The target was a nuclear transport factor 2 family protein from Hyphomicrobiales, or possibly one domain of it. The site lay on several of its strands and their connecting loops, and the binder was a helical miniprotein of 93 residues. All structures and effects on binding described here were predicted by computation, and none was measured in an experiment.

Target sequence: MQTDDTIEMSKNIPADLPNVIRNFVLRTNAGDSAGVLECFTSDAILSDGDQKYQGRAELAAWDRNDNVGVQSQLTITTWAVFFRGYRIAVKVAGNGFTGTGEMNFQLLDGKIALLSISEANVN

Starting binder sequence: SSEFFSEEELAEVREELNGFDTEEFREFIRRLIEEAEERGAAEEDIRSIKRAYEKLSSGGPEAMLELYKSDPEFREILLLIIFYFKLYLKRRQ

Co-folded model of the target and the binder:
């Protein structure tokens, strides 16, 4: 697992992560819904707790209801390589969920093919 | 157990595992182990992928399903293995 204290005063976005993951966080924080959706493959799957979303229309609904539309602000705390992607611990603030969670980004050809979001483990 | 999965999810996983060519699926998992080692994945993650390989090799899809039902940490691993194998099958066309 890598922490990113060497990157620009430990800002939200570690430079060592792939550009698409960095852009997902940057664009979420900037309120850029179109840019967030461009981070995903056309048939990407997003899992948020019990809810599953597939494809652009459903991901747009998730973004509107649970992400940019509720002014989510994401801060990456730690990250690690996992399969063909990354597990990322995040702090989430905004008008929706506030707390900590884990995002599992699995990539295909430089885009997000699968994103799994869960609350942080209690142990 | 306290970790939840629906009967519908279990049925979907069973159907997928039973539909895969076992030899091709086993070899795919073996390659995932090599990739995880090359990428420097955590030792516990590599061990979990190896468990998938061992269960498939020793007891086929049913042994994997039994582990899926009893081990919450394995559920995520197996679902990701299935996800990537389905992508592999699609792109092999």
């Amino acid at each position: 697992m890598q922490t990113d204290d060497t990157i620009e005063m430990s800002k939200n976005i570690p430079a060592d992560l792939p550009n698409v993951i960095r852009n997902f966080v940057l664009r979420t924080n900037a309120g850029d819904s179109a840019g967030v959706l461009e981070c995903f493959t056309s048939d990407a799957i997003l899992s948020d707790g019990d809810q599953k979303y597939q494809g652009r229309a459903e991901l747009a609904a998730w973004d509107r209801n649970d992400n940019v539309g509720v002014q989510s602000q994401l801060t990456i705390t730690t990250w690690a390589v996992f399969f063909r992607g990354y597990r990322i611990a995040v702090k989430v603030a905004g008008n929706g969920f506030t707390g900590t969670g884990e995002m599992n980004f699995q990539l295909l050809d430089g885009k997000i093919a699968l994103l799994s979001i869960s609350e942080a483990n209690v142990n | 157990s306290s970790e939840f999965f629906s009967e519908e999810e279990l049925a979907e996983v069973r159907e997928e595992l039973n539909g895969f060519d076992t030899e091709e699926f086993r070899e795919f998992i073996r390659r995932l182990i090599e990739e995880a080692e090359e990428r420097g994945a955590a030792e516990e993650d590599i061990r979990s992928i190896k468990r998938a390989y061992e269960k498939l090799s020793s007891g086929g899809p049913e042994a994997m399903l039994e582990l899926y039902k009893s081990d919450p940490e394995f559920r995520e691993i197996l679902l990701l293995i299935i996800f990537y194998f389905k992508l592999y099958l699609k792109r092999r066309q």

Much of the site surrounded a turn in the target, where hydrophobic V81, F82 and F83 led into R84, G85, Y86 and R87. A neighbouring stretch presented Q106, L108 and L114. The binder approached with helices 2, 3 and 5, placing nonpolar side chains on the phenylalanines and acidic ones by the arginines. Each step was compared with the reference, the best design up to that point.

The first step, L80I, was predicted to be advantageous. Leucine at this position in helix 5 had rested on target F82 and F83, and isoleucine kept both while also reaching Q106 and L114. Its different branching probably suited the surface between these residues. Binder E76 also traded its packing on target F82 for a hydrogen bond to S116. The variant became the reference.

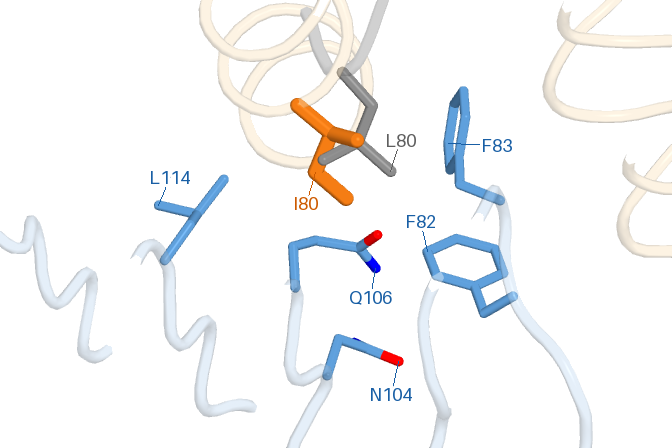
L80I beside target F82, F83, Q106 and L114, with the old side chain gray, the new one orange and target residues blue, as in all close-ups. Here and below, any dashes link polar atoms that lie close in one sampled model; the discussion ignores those that don't recur across predictions.

With L32F, predicted affinity decreased sharply, and the change was dropped. In helix 2, phenylalanine met target F83 and R84 just as leucine had, but binder I81 lost touch with target F83. The larger ring may have crowded its neighbours without reaching any new partner.

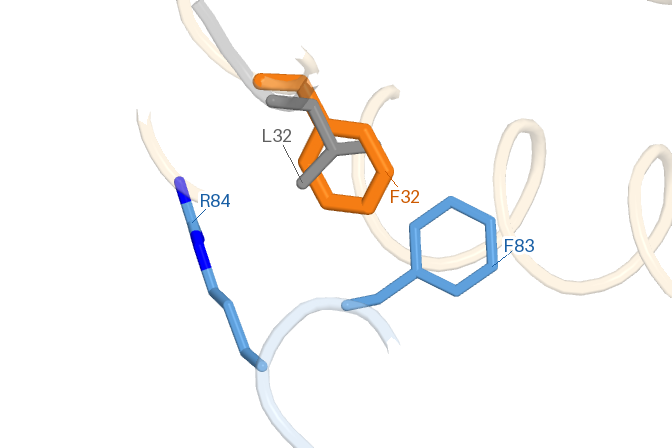
L32F with target F83 and R84.

A41V increased predicted affinity. Alanine, in the loop between helices 2 and 3, had only grazed target V81, whereas valine settled against both V81 and F82. The extra methyl groups plausibly covered more of this hydrophobic patch. The design carrying L80I/A41V became the reference.

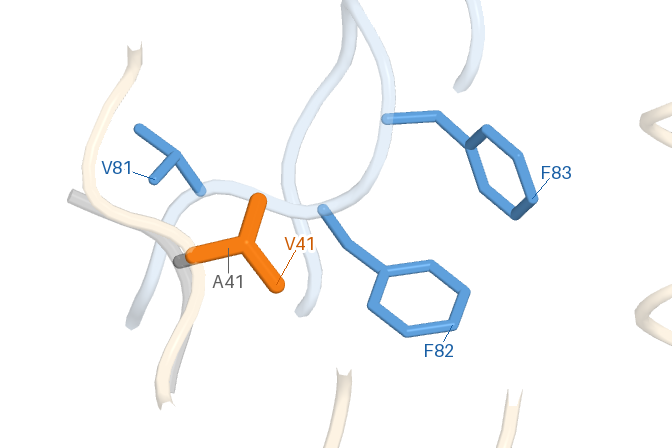
A41V with target V81, F82 and F83.

G40L was predicted to be severely damaging and was not kept. Glycine in the same loop had brushed target V81, but leucine found no lasting partner, and binder I49 slipped off target F82. The loop may have needed a backbone conformation that glycine adopts more easily than other residues.

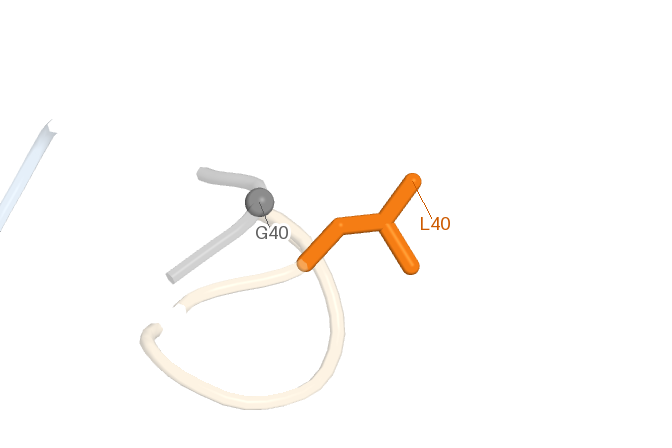
G40L, with no target residue near enough to be drawn.

Predicted affinity fell steeply with R39E, which was rejected. From helix 2, arginine had lain against target V81, R84 and G85, hydrogen bonding to Y86 and to the backbone from F83 to G85. Glutamate made only a salt bridge to R84, and binder V41 lost its hold on target V81 and F82. A negative charge may have been unwelcome beside the turn's backbone carbonyls and nonpolar groups, despite the ion pair.

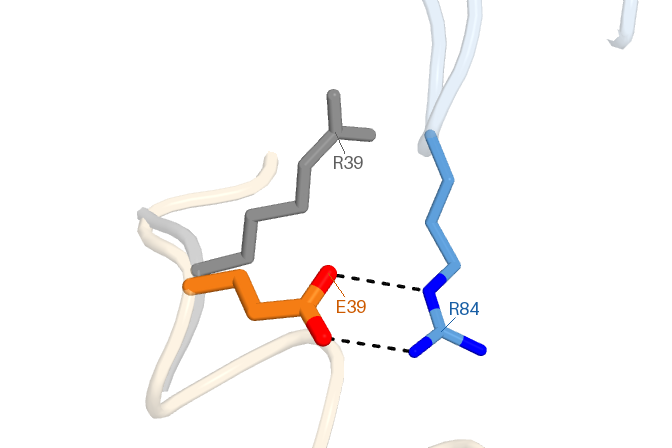
R39E with target R84, the old binder laid onto the new pose.

The next step, I49V, was predicted to be very damaging, so isoleucine stayed. It had spanned target F82 and F83 from helix 3, while valine, one carbon smaller, reached only F83. Hydrophobic character alone was apparently insufficient without the length to meet both rings.

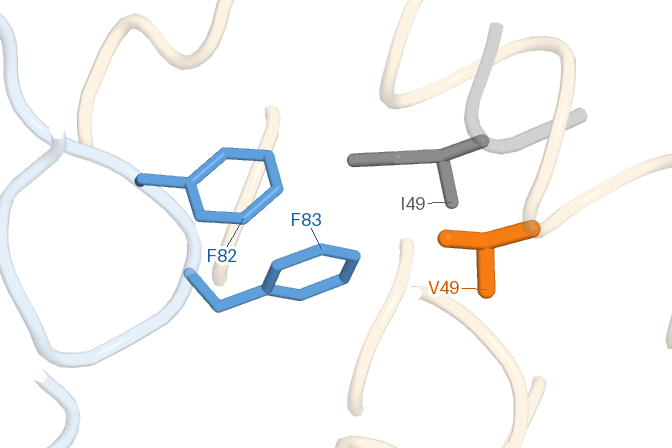
I49V with target F82 and F83.

V41K brought a large decrease in predicted affinity and was discarded. Valine's packing on target V81 and F82 gave way to glancing contact with V81 and F83, and binder R39 lost backbone hydrogen bonds to the turn. A long, charged side chain seemed a poor cover for this nonpolar patch.

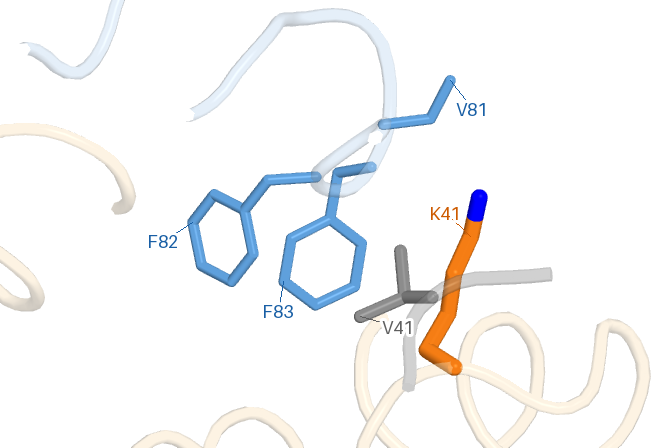
V41K with target V81, F82 and F83.

At the same position, V41N was predicted to be damaging, and valine was retained. Asparagine still lay on target V81 and F82 and added a hydrogen bond to the F83 backbone, although binder I49 lost contact with target F82. The new bond may not have repaid the cost of removing water from an amide on a hydrophobic surface.

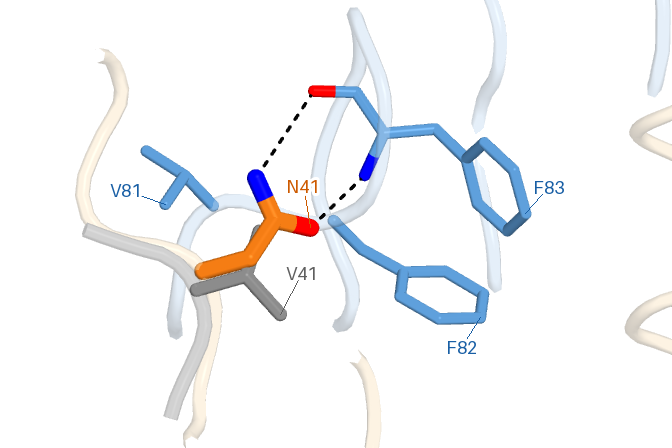
V41N with target V81, F82 and F83.

For I49S, predicted affinity decreased greatly, and the reference stood. Like valine, serine touched target F83 but fell short of F82. Being small and polar, it probably left the aromatic pair poorly covered.

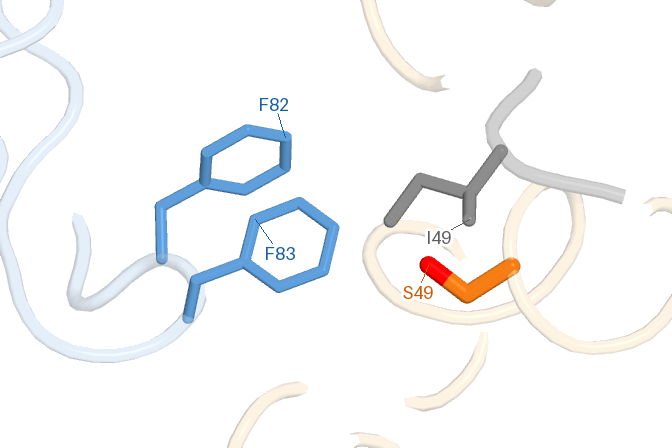
I49S with target F82 and F83.

E9M was predicted to be tolerated, with no clear gain, and was not adopted. Glutamate in helix 1 had leaned on target K52 without forming a salt bridge, and methionine did the same. This contact did not appear to depend on charge.

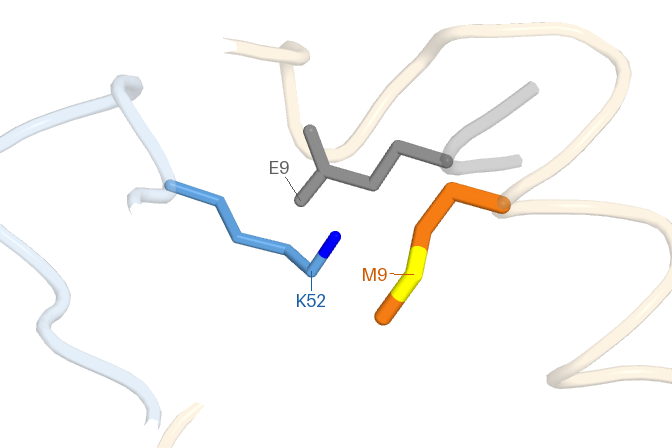
E9M with target K52.

L32R was predicted to be highly damaging and was set aside. Leucine had lain against target F83, but the variant could not be placed reliably on the target, so its contacts offered no explanation. A long, charged residue might have been hard to fit beside the ring.

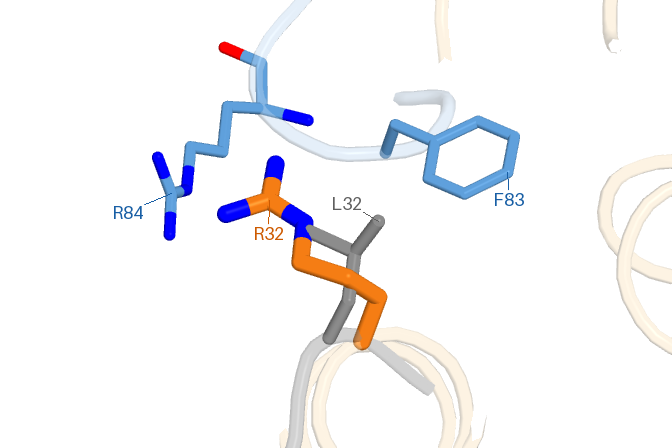
L32R with target F83 and R84, the variant laid onto the earlier design's pose.

Predicted affinity decreased with D45N, so aspartate remained in helix 3. Both side chains sat against target F82, but the salt bridge to target R87 became a hydrogen bond from a neutral amide. Binder R39 also lost its contacts with target G85 and Y86. Since the two residues are nearly the same size, the negative charge was probably what mattered.

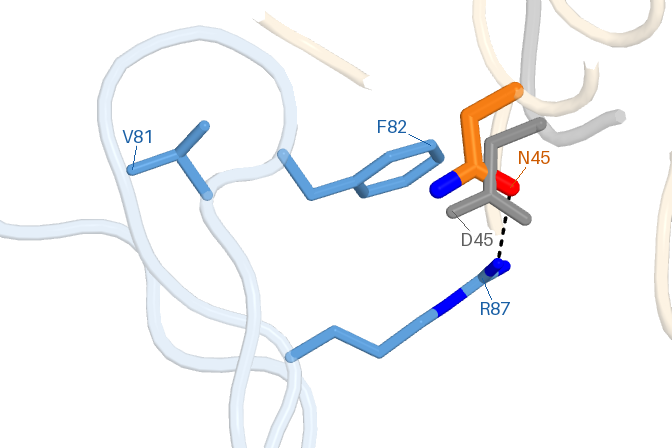
D45N with target V81, F82 and R87.

I80L, which restored the starting residue, was predicted to be damaging and was not carried forward. Leucine held on to target F82 and F83 but gave up Q106 and L114. This mirrored the first step and showed that the modelled preference for isoleucine persisted with V41 present.

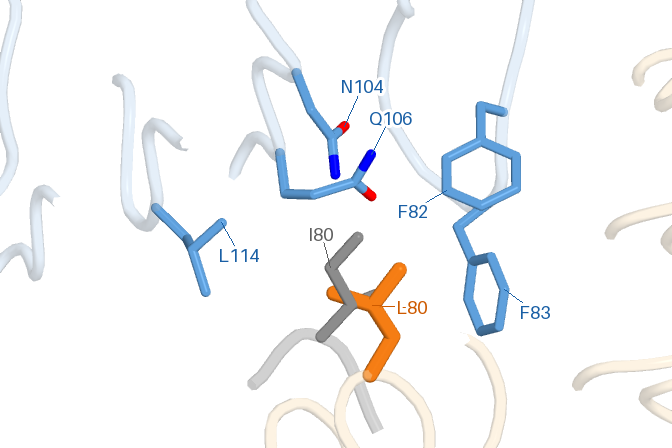
I80L with target F82, F83, Q106 and L114.

R39L left predicted affinity essentially unchanged, and the reference kept arginine. Leucine simply lay against target R84, with none of arginine's hydrogen bonds, while binder Y84 gained contact with target F83. Those bonds therefore looked dispensable, which suggested that R39E had suffered more from introducing an acid than from removing arginine.

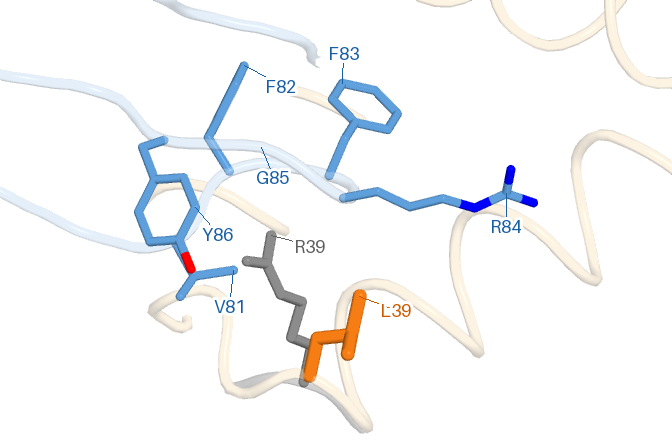
R39L with target V81, F82, F83, R84, G85 and Y86.

Tried on the L80I/A41V reference, L32F decreased predicted affinity and was again dropped. The ring added target R84 to leucine's contact with F83, but binder R39 lost its packing on target G85 and its bond to the R84 backbone. The penalty was milder than before, though still consistent with crowding near the turn.

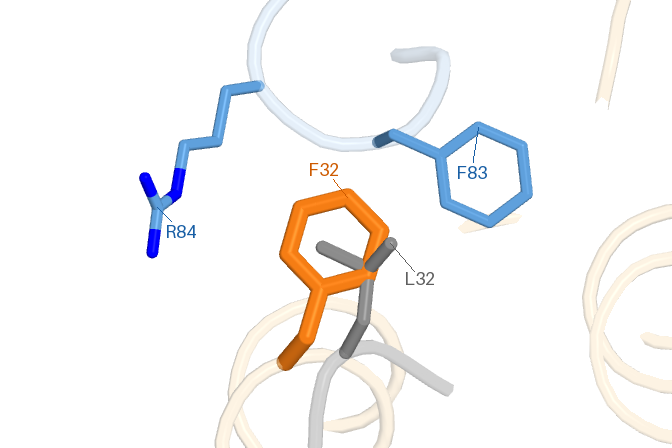
L32F on the later reference, with target F83 and R84.

R91V was predicted to be tolerated but offered no advantage, so the reference was unchanged. Arginine near the end of helix 5 had only skimmed target L108, and valine made no persistent contact. The position seemed to contribute little to this interface.

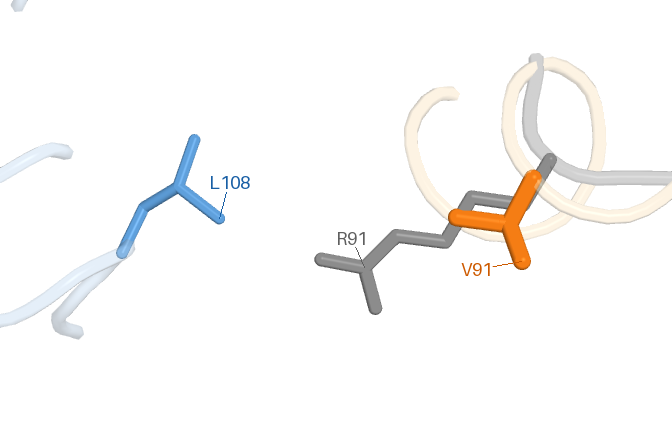
R91V with target L108.

A steep decrease in predicted affinity followed Y84F, and tyrosine was kept in helix 5. Phenylalanine preserved the packing on target R84 and Q106 but could not hydrogen bond to Q106. Binder F4 and F5 also came away from target D50. As only the hydroxyl had been removed, its bond probably helped fix the binder's position.

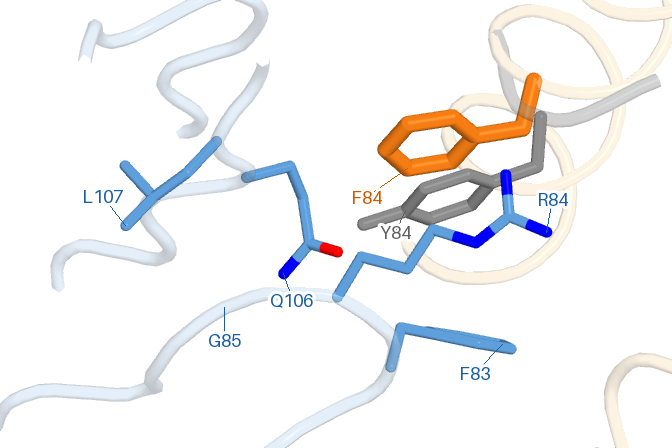
Y84F with target F83, R84, G85, Q106 and L107.

L32A was predicted to be neutral and did not replace the reference. Alanine gave up leucine's contact with target F83, while binder Y84 picked up contact with that ring. Alongside the phenylalanine and arginine variants, this suggested that position 32 could lose bulk much more easily than gain it.

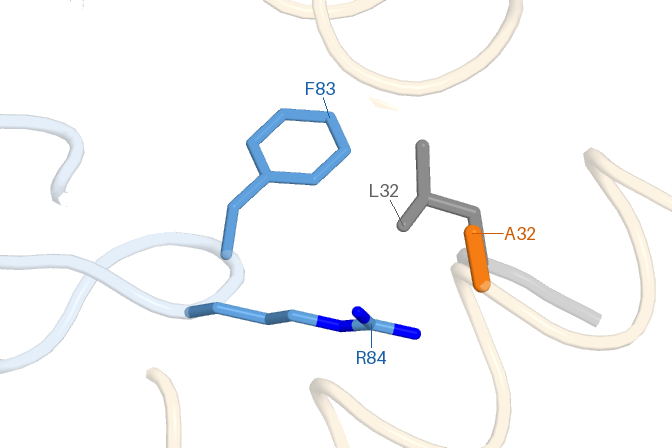
L32A with target F83 and R84.

With I49Y, predicted affinity decreased, and isoleucine was retained. Tyrosine reached both target F82 and F83 and hydrogen bonded to the F83 backbone, but binder R39 lost its bond to the target R84 backbone. Spanning both rings may explain why it fared less badly than valine or serine, while its bulk probably fitted less well than isoleucine's.

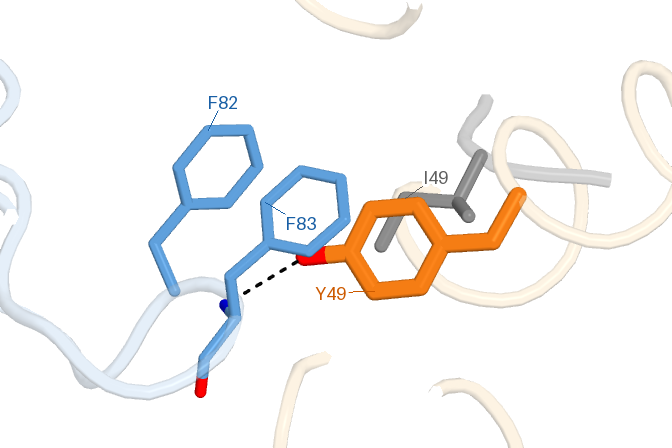
I49Y with target F82 and F83.

The best design overall was L80I/A41V. Its predicted affinity was far higher than that of the starting binder, and its interface was modelled with confidence.

Final binder sequence: SSEFFSEEELAEVREELNGFDTEEFREFIRRLIEEAEERGVAEEDIRSIKRAYEKLSSGGPEAMLELYKSDPEFREILLIIIFYFKLYLKRRQ

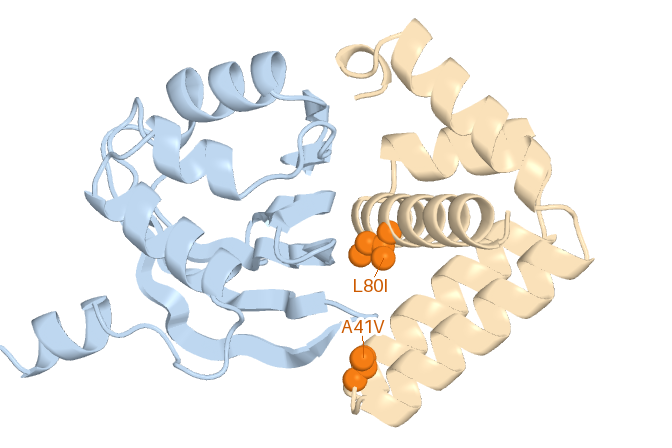
The whole final complex, with the target pale blue, the binder pale orange and the side chains that differ from the start as orange spheres.

Taken together, the predictions favored close coverage of target V81, F82 and F83 by branched aliphatic side chains. On the binder, that meant valine at 41 against V81 and F82, isoleucine at 49 across both rings, and isoleucine at 80 linking those rings to Q106 and L114. Around this core they favored negatively charged aspartate at 45, paired with target R87, and tyrosine at 84, with its hydroxyl bonded to target Q106. Glycine was preferred to leucine at binder position 40. There was more freedom at 39, which accepted arginine or leucine, at 32, which accepted leucine or alanine, and at the peripheral positions 9 and 91.

The predictions disfavored a bulkier residue at binder position 32, glutamate at 39, polar or charged residues at 41, and either smaller or aromatic replacements at 49. New hydrogen bonds from 41 or 49 and a new salt bridge from 39 did not make up for a poorer match to the target's hydrophobic turn.